# Tuning a minibinder against a Deinococcus excisionase family protein

The target is an excisionase family DNA binding protein from Deinococcus.

Target sequence: MLNLPTPSTTPALPTYYTVEEAAEHLKVHKTMLYREIRAGRLIALQIGTKILRIAHQDLIAYIGDQTFKGGPEER

Starting binder: SIEEDERIAREILRLLRQLKNTIREIRRLKRQRKNYKKEIEEVEDLIEDIDKKAKKLPPELREAFRARLNALLRELFAVLAQD

The predicted pose of the binder on its target:
Amino acid sequence: MLNLPTPSTTPALPTYYTVEEAAEHLKVHKTMLYREIRAGRLIALQIGTKILRIAHQDLIAYIGDQTFKGGPEER
Amino acid sequence: SIEEDERIAREILRLLRQLKNTIREIRRLKRQRKNYKKEIEEVEDLIEDIDKKAKKLPPELREAFRARLNALLRELFAVLAQD
């Protein structure tokens, strides 16, 4: 019995982002996101000691907090 | 080139197969209450290698492989959450 992956029939949104991917979506530098993760403002999942992933829902929640609560218009 | 893209794609498919097998091994070891630290380290290396190689591909291929990787990561996190 062969285990064949069946990609792409699920909805298009990625379940997990790398920090680089999240930075690209937000149009920010990756170093900012590492700071936000360290501060606990952006929730990330860790695999072992080297791999960070950001779940889609946590990225969306982070974006909502930045635009909804803390968006000073002059900045 | 097209030929380099095909070579990279074949390498990623091999790595994805290895990743899936390693996740299955983690599940088995966890059910047996055995240590799986080595297997987590292997997962880390595989994910890193897949990420690096996929960046060399055109966006459509890169996104397709990212989708396959994300499905495996969902499986991994489900295995790790079991207790």

All structures and effects here come from computation, not experiment.

## Helix 1 and the target's Pro14 loop

Step 1 changes the binder's lysine 20 to histidine, on helix 1, where the lysine makes no lasting target contact. It seems inconsequential for predicted binding. Histidine finds no partner either, so the starting design remains the baseline, the best so far.

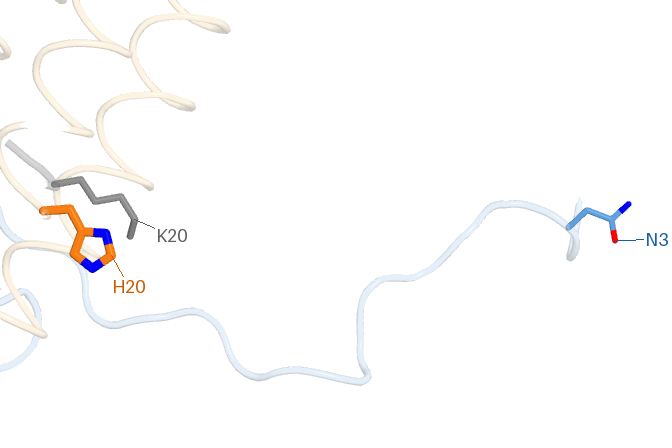
Lysine 20 to histidine with target Asn3, showing the old side chain in gray, the new in orange and the target in blue. Here and below, any dashes link polar atoms that lie close in one sampled model; the text counts only contacts that most of the models share.

Step 2 changes phenylalanine 65 to methionine and arginine 74 to tyrosine, both on helix 3. Phe65 is off the interface, and Arg74 only grazes target Tyr16. My read: probably a gain in predicted affinity, so both enter the baseline. Tyr74 rests on target Leu13 and Pro14, while Met65 touches nothing on the target and binder Asn70 stops packing against Tyr16. An aromatic ring plausibly suits that nonpolar loop, though the pairing leaves the credit uncertain.

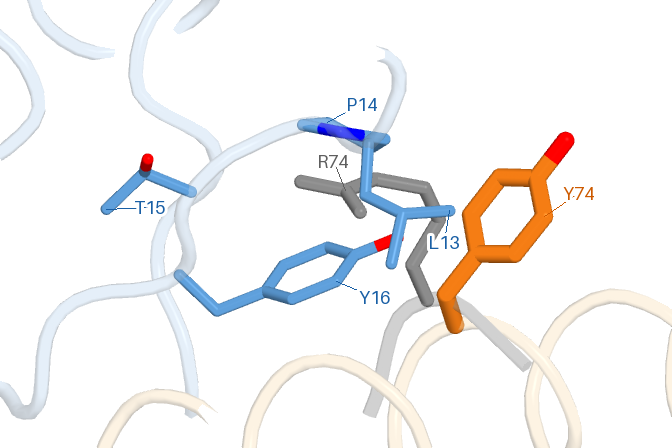
Arginine 74 to tyrosine, with target Leu13, Pro14, Thr15 and Tyr16.

Step 3 changes tyrosine 74 to asparagine, replacing the ring on target Leu13 and Pro14, and glutamine 82 to alanine, in a loop without target contacts. The modelled interaction is undermined, and the baseline stays. Asn74 keeps Pro14 and hydrogen-bonds to target Tyr16 but loses Leu13. The new bond may not repay the lost nonpolar surface.

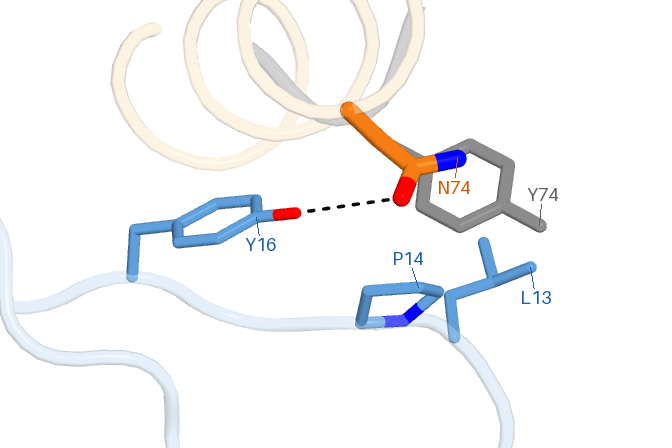
Tyrosine 74 to asparagine, with target Leu13, Pro14 and Tyr16.

## Around the target's Tyr16 and Lys50

Step 4 changes glutamate 48 to alanine on helix 2 and leucine 73 to lysine on helix 3. Glu48 forms a salt bridge with target Lys50, and Leu73 sits against target Tyr16 and Arg53. The prediction: a far poorer binder than the baseline. No reliable binding mode emerges. Removing a charge pair and putting a positive charge beside Arg53 could each be responsible.

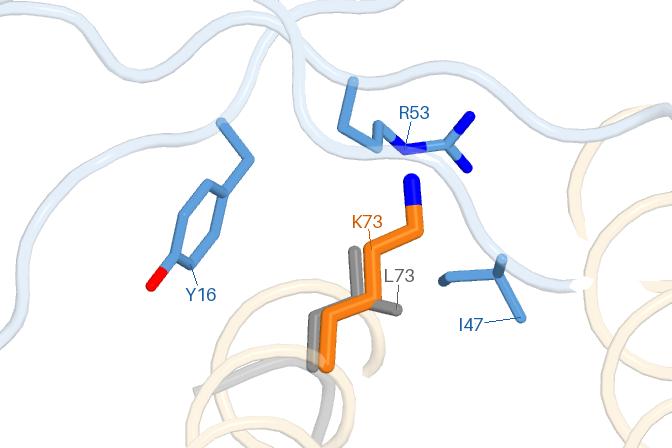
Leucine 73 to lysine, laid onto the baseline's pose, with target Tyr16, Ile47 and Arg53.

Step 5 changes glutamate 44 to leucine and asparagine 70 to glutamine. Glu44, on helix 2, lies against the target's Ile47 to Ile51 stretch, hydrogen-bonding to Thr49 and the loop backbone. Asn70, on helix 3, bonds to the backbone of target Pro14 and Tyr16. Under these mutations, predicted affinity drops sharply, and the model cannot place the binder with confidence. Branched leucine may fit the loop poorly, or the longer glutamine may misplace its amide.

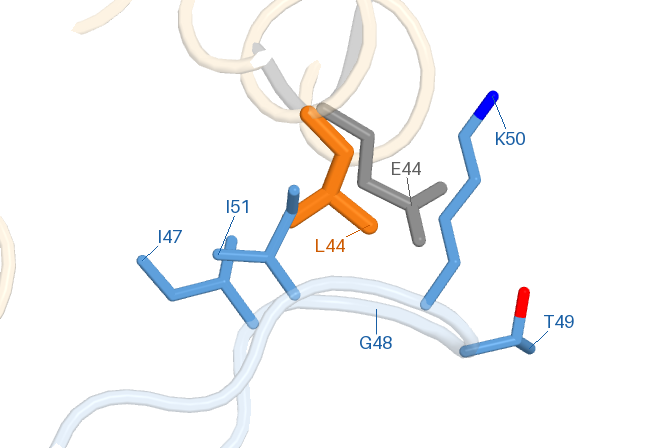
Glutamate 44 to leucine, laid onto the baseline's pose, with target residues Ile47 through Ile51.

Step 6 changes phenylalanine 77 to valine on helix 3, where the ring contacts target Tyr16, Leu45 and Ile47. The computed outcome against the baseline is a loss. Val77 reaches only Leu45, so it is probably too short for this patch.

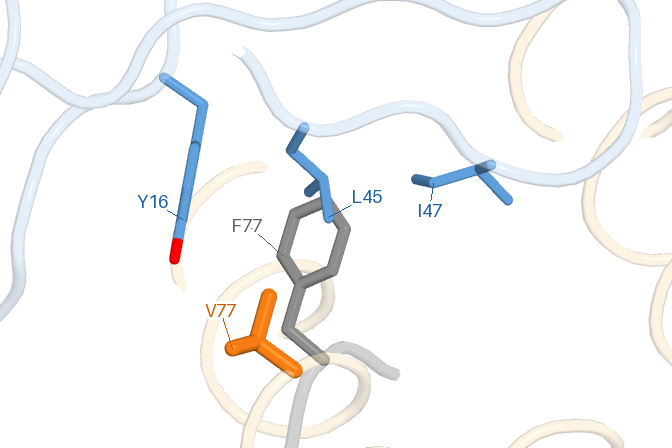
Phenylalanine 77 to valine, with target Tyr16, Leu45 and Ile47.

Step 7 changes asparagine 70 to aspartate and leucine 73 to valine. The old residues hold the target's Pro14 and Tyr16 backbone and its Tyr16 and Arg53 side chains, respectively. The pair seems unfavorable to predicted binding. Asp70 keeps the bond to Tyr16 but not Pro14, Val73 loses Arg53, and binder Phe77 slips off Tyr16. Aspartate cannot donate a side-chain hydrogen bond and valine has less reach, so both may contribute.

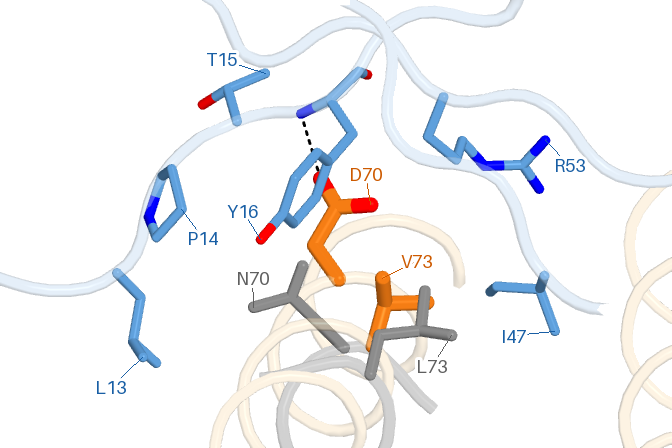
Asparagine 70 to aspartate and leucine 73 to valine, with target Pro14, Tyr16 and Arg53 among the residues drawn.

## The target's Gly48 loop and flanking strands

Step 8 changes isoleucine 40 to valine on helix 2, where the old residue just brushes target Gly48. My read: probably no real difference in predicted affinity, and the baseline stays. Val40 only skims target Ile47 and Gly48, so the missing methyl group likely matters little.

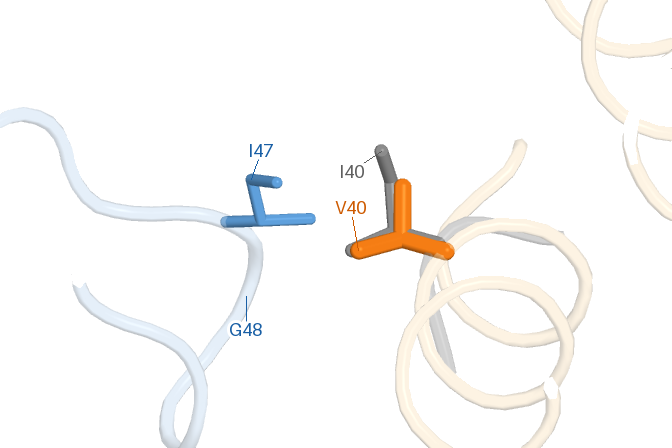
Isoleucine 40 to valine, with target Ile47 and Gly48.

Step 9 changes aspartate 45 to proline and leucine 73 to aspartate. Asp45 pairs with target Lys50, and Leu73 lies on target Tyr16 and Arg53. The modelled interaction is badly undermined. Asp73 gains a salt bridge with Arg53, but Pro45 has no target contact. Proline may distort helix 2, and a charge may be costly where leucine was packed. A new salt bridge does not guarantee an improvement.

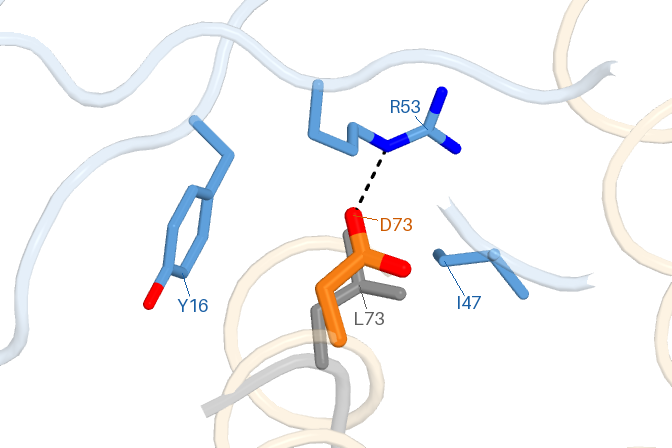
Leucine 73 to aspartate, with target Tyr16, Ile47 and Arg53.

Step 10 changes glutamate 63 to tyrosine, at a helix 3 position off the interface, and leucine 73 to isoleucine, against target Tyr16 and Arg53. The prediction: likely a poorer binder than the baseline. Ile73 keeps both partners and adds target Ile47, Tyr63 makes no contact, and binder Glu48 loses its packing on target Lys50. These contacts offer no clear explanation, though isoleucine's branching near the backbone suits a helix less well.

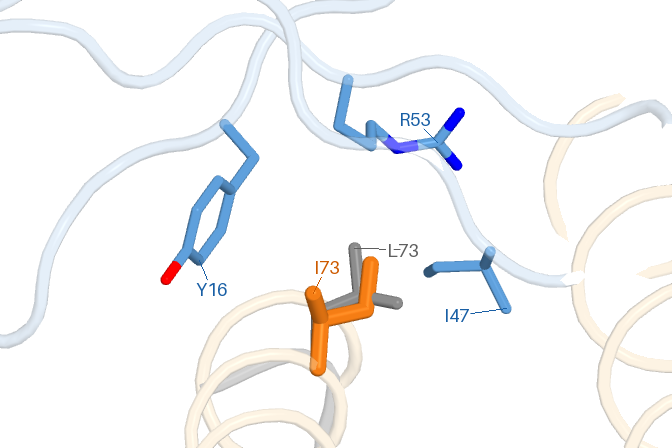
Leucine 73 to isoleucine, with target Tyr16, Ile47 and Arg53.

Step 11 changes isoleucine 40 to valine, beside target Gly48, and glutamate 44 to proline, where the glutamate bonds to the target's Thr49 and Lys50 loop. Predicted affinity falls steeply, with no trustworthy docked structure. Val40 alone makes little difference, so I suspect the proline, which lacks the backbone NH that a helix needs.

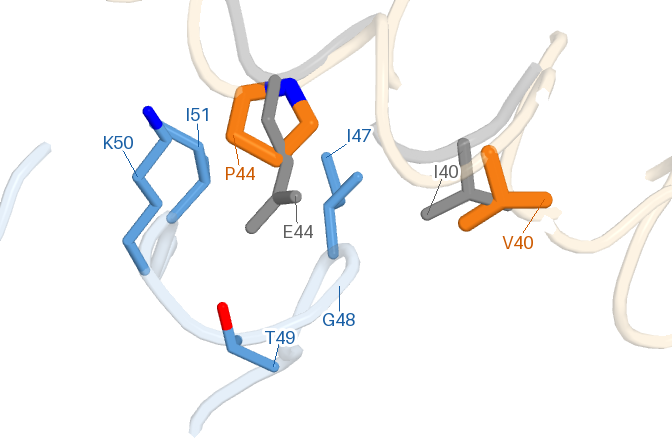
Glutamate 44 to proline and isoleucine 40 to valine, laid onto the baseline's pose, with target residues Ile47 through Ile51.

Step 12 changes glutamate 44 to arginine, against that same loop, and tyrosine 74 to phenylalanine, on target Leu13 and Pro14. The computed outcome is a large loss, and the binder's placement is uncertain. A bulky positive residue beside target Lys50 is the likelier cause, although the lost tyrosine hydroxyl is not tested separately.

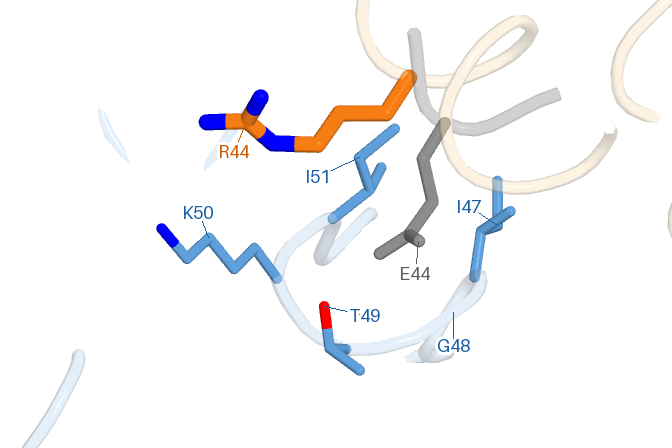
Glutamate 44 to arginine, with target residues Ile47 through Ile51.

Step 13 changes phenylalanine 77 to methionine, replacing the ring that spans target Tyr16, Leu45 and Ile47. This seems strongly unfavorable to predicted binding. Met77 keeps Leu45 and Ile47 but, like valine, misses Tyr16. Hydrophobicity alone is apparently not enough, and a flat ring may be what Tyr16 needs.

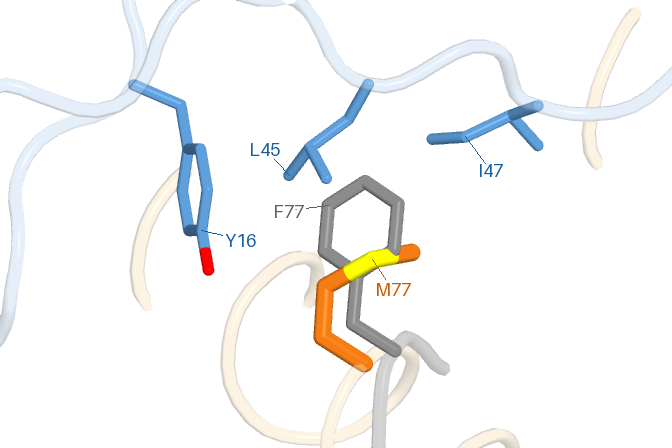
Phenylalanine 77 to methionine, with target Tyr16, Leu45 and Ile47.

Step 14 changes glutamate 44 to alanine, removing the side chain that lies along target Ile47 to Ile51 and hydrogen-bonds to the loop. My read: probably a gain in predicted affinity, and Ala44 joins the baseline. Alanine packs against target Ile47 and Lys50. Binder Ile40 now meets target Ile47, and binder Glu41 contacts Gly48 and bonds to the Thr49 backbone. A small, helix-friendly residue may let helix 2 settle closer while its neighbor takes over the hydrogen bonding.

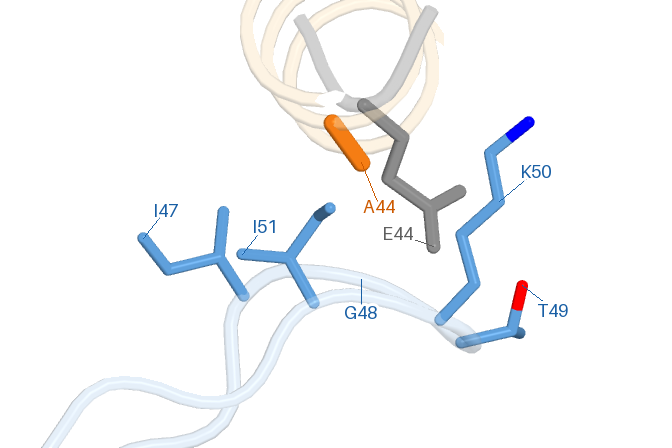
Glutamate 44 to alanine, with target residues Ile47 through Ile51.

## Helix 3 and the interface rim

Step 15 changes leucine 76 to isoleucine on helix 3, where leucine rests on target Ile47. The modelled interaction is essentially undisturbed, so Leu76 stays. Ile76 only grazes target Ile47, and binder Ile47 loses it, but binder Val43 picks it up and Phe77 reaches target Arg53. These shifts may roughly cancel.

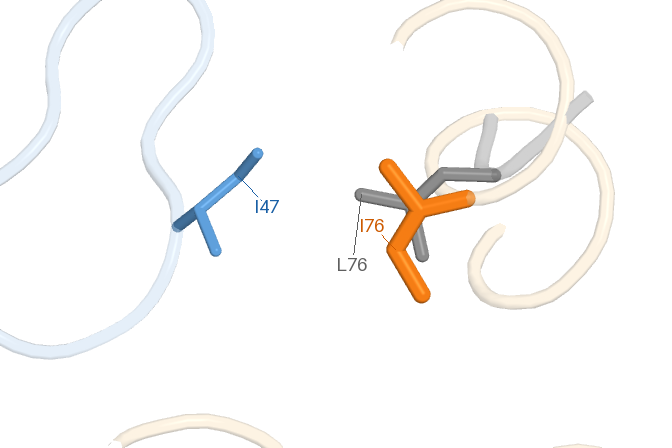
Leucine 76 to isoleucine, with target Ile47.

Step 16 changes glutamate 41 to lysine and tyrosine 74 to asparagine. Glu41 contacts target Gly48 and hydrogen-bonds to Thr49, while Tyr74 covers target Leu13 and Pro14. The prediction: a much poorer binder than the baseline. Lys41 makes no lasting contact, and Asn74 leaves its loop partners to bond with target Tyr16. Losing a grip on both sides of the interface plausibly explains the size of the drop.

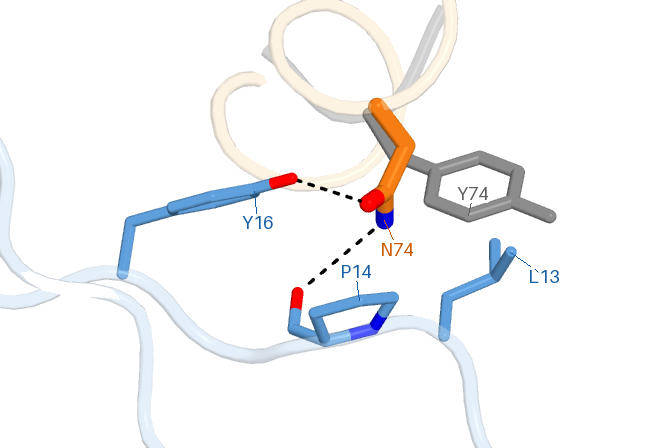
Tyrosine 74 to asparagine, with target Leu13, Pro14 and Tyr16.

Step 17 changes arginine 66 to lysine and phenylalanine 77 to histidine. Arg66 forms a salt bridge with target Glu21, and Phe77 contacts target Tyr16, Leu45 and Ile47. Under these mutations, predicted affinity moves upward, and both are kept. Lys66 preserves the bridge. His77 gives up Ile47 but still packs against Tyr16 and Leu45, adding a hydrogen bond to Tyr16. Elsewhere, binder Ala44 gains target Ile51, while binder Ile40, Lys55 and Tyr74 lose target Ile47, Glu20 and Leu13, respectively. A ring that also hydrogen-bonds is an appealing explanation, but neither mutation is tested alone.

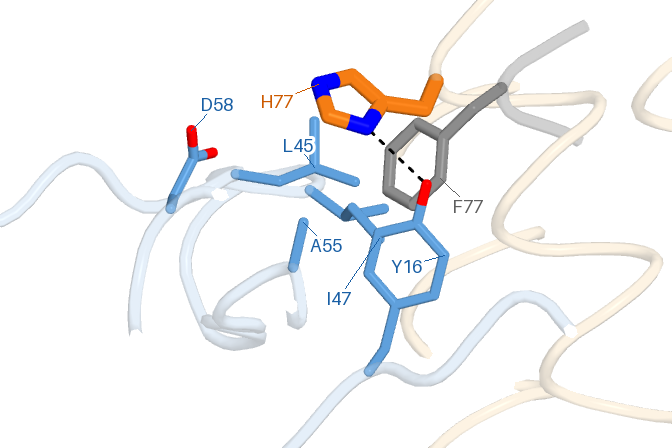
Phenylalanine 77 to histidine, with target Tyr16, Leu45, Ile47, Ala55 and Asp58.

## What this target wants

The best design carries Ala44, Met65, Lys66, Tyr74 and His77. It is predicted to bind far better than the start, with a confidently modelled interface.

Final binder: SIEEDERIAREILRLLRQLKNTIREIRRLKRQRKNYKKEIEEVADLIEDIDKKAKKLPPELREAMKARLNALLYELHAVLAQD

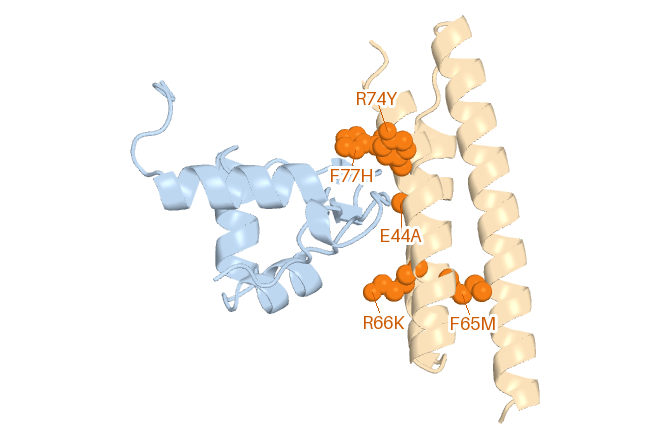
The final complex, with the target in pale blue, the binder in pale orange and side chains that differ from the start as orange spheres.

On the binder's helix 2, the predictions favor a small residue at 44 and Glu41 bonding to target Thr49. Acidic residues at 45 and 48 pair with target Lys50, and Asp51 pairs with target Arg53. Binder Val43 and Ile47, with Leu76 from helix 3, supply nonpolar cover for target Ile47.

On helix 3, they favor a positive charge at 66 for target Glu21, Asn70 against the target's Tyr16 backbone, and Leu73 on Tyr16 and Arg53. Rings suit position 74, over target Pro14, and position 77, against target Tyr16 and Leu45.

The predictions argue most directly against valine or methionine at 77. With less certainty, because these mutations come in pairs, they also discourage proline in helix 2, leucine or arginine at 44, lysine at 41, asparagine at 74, and replacing Asn70 or Leu73.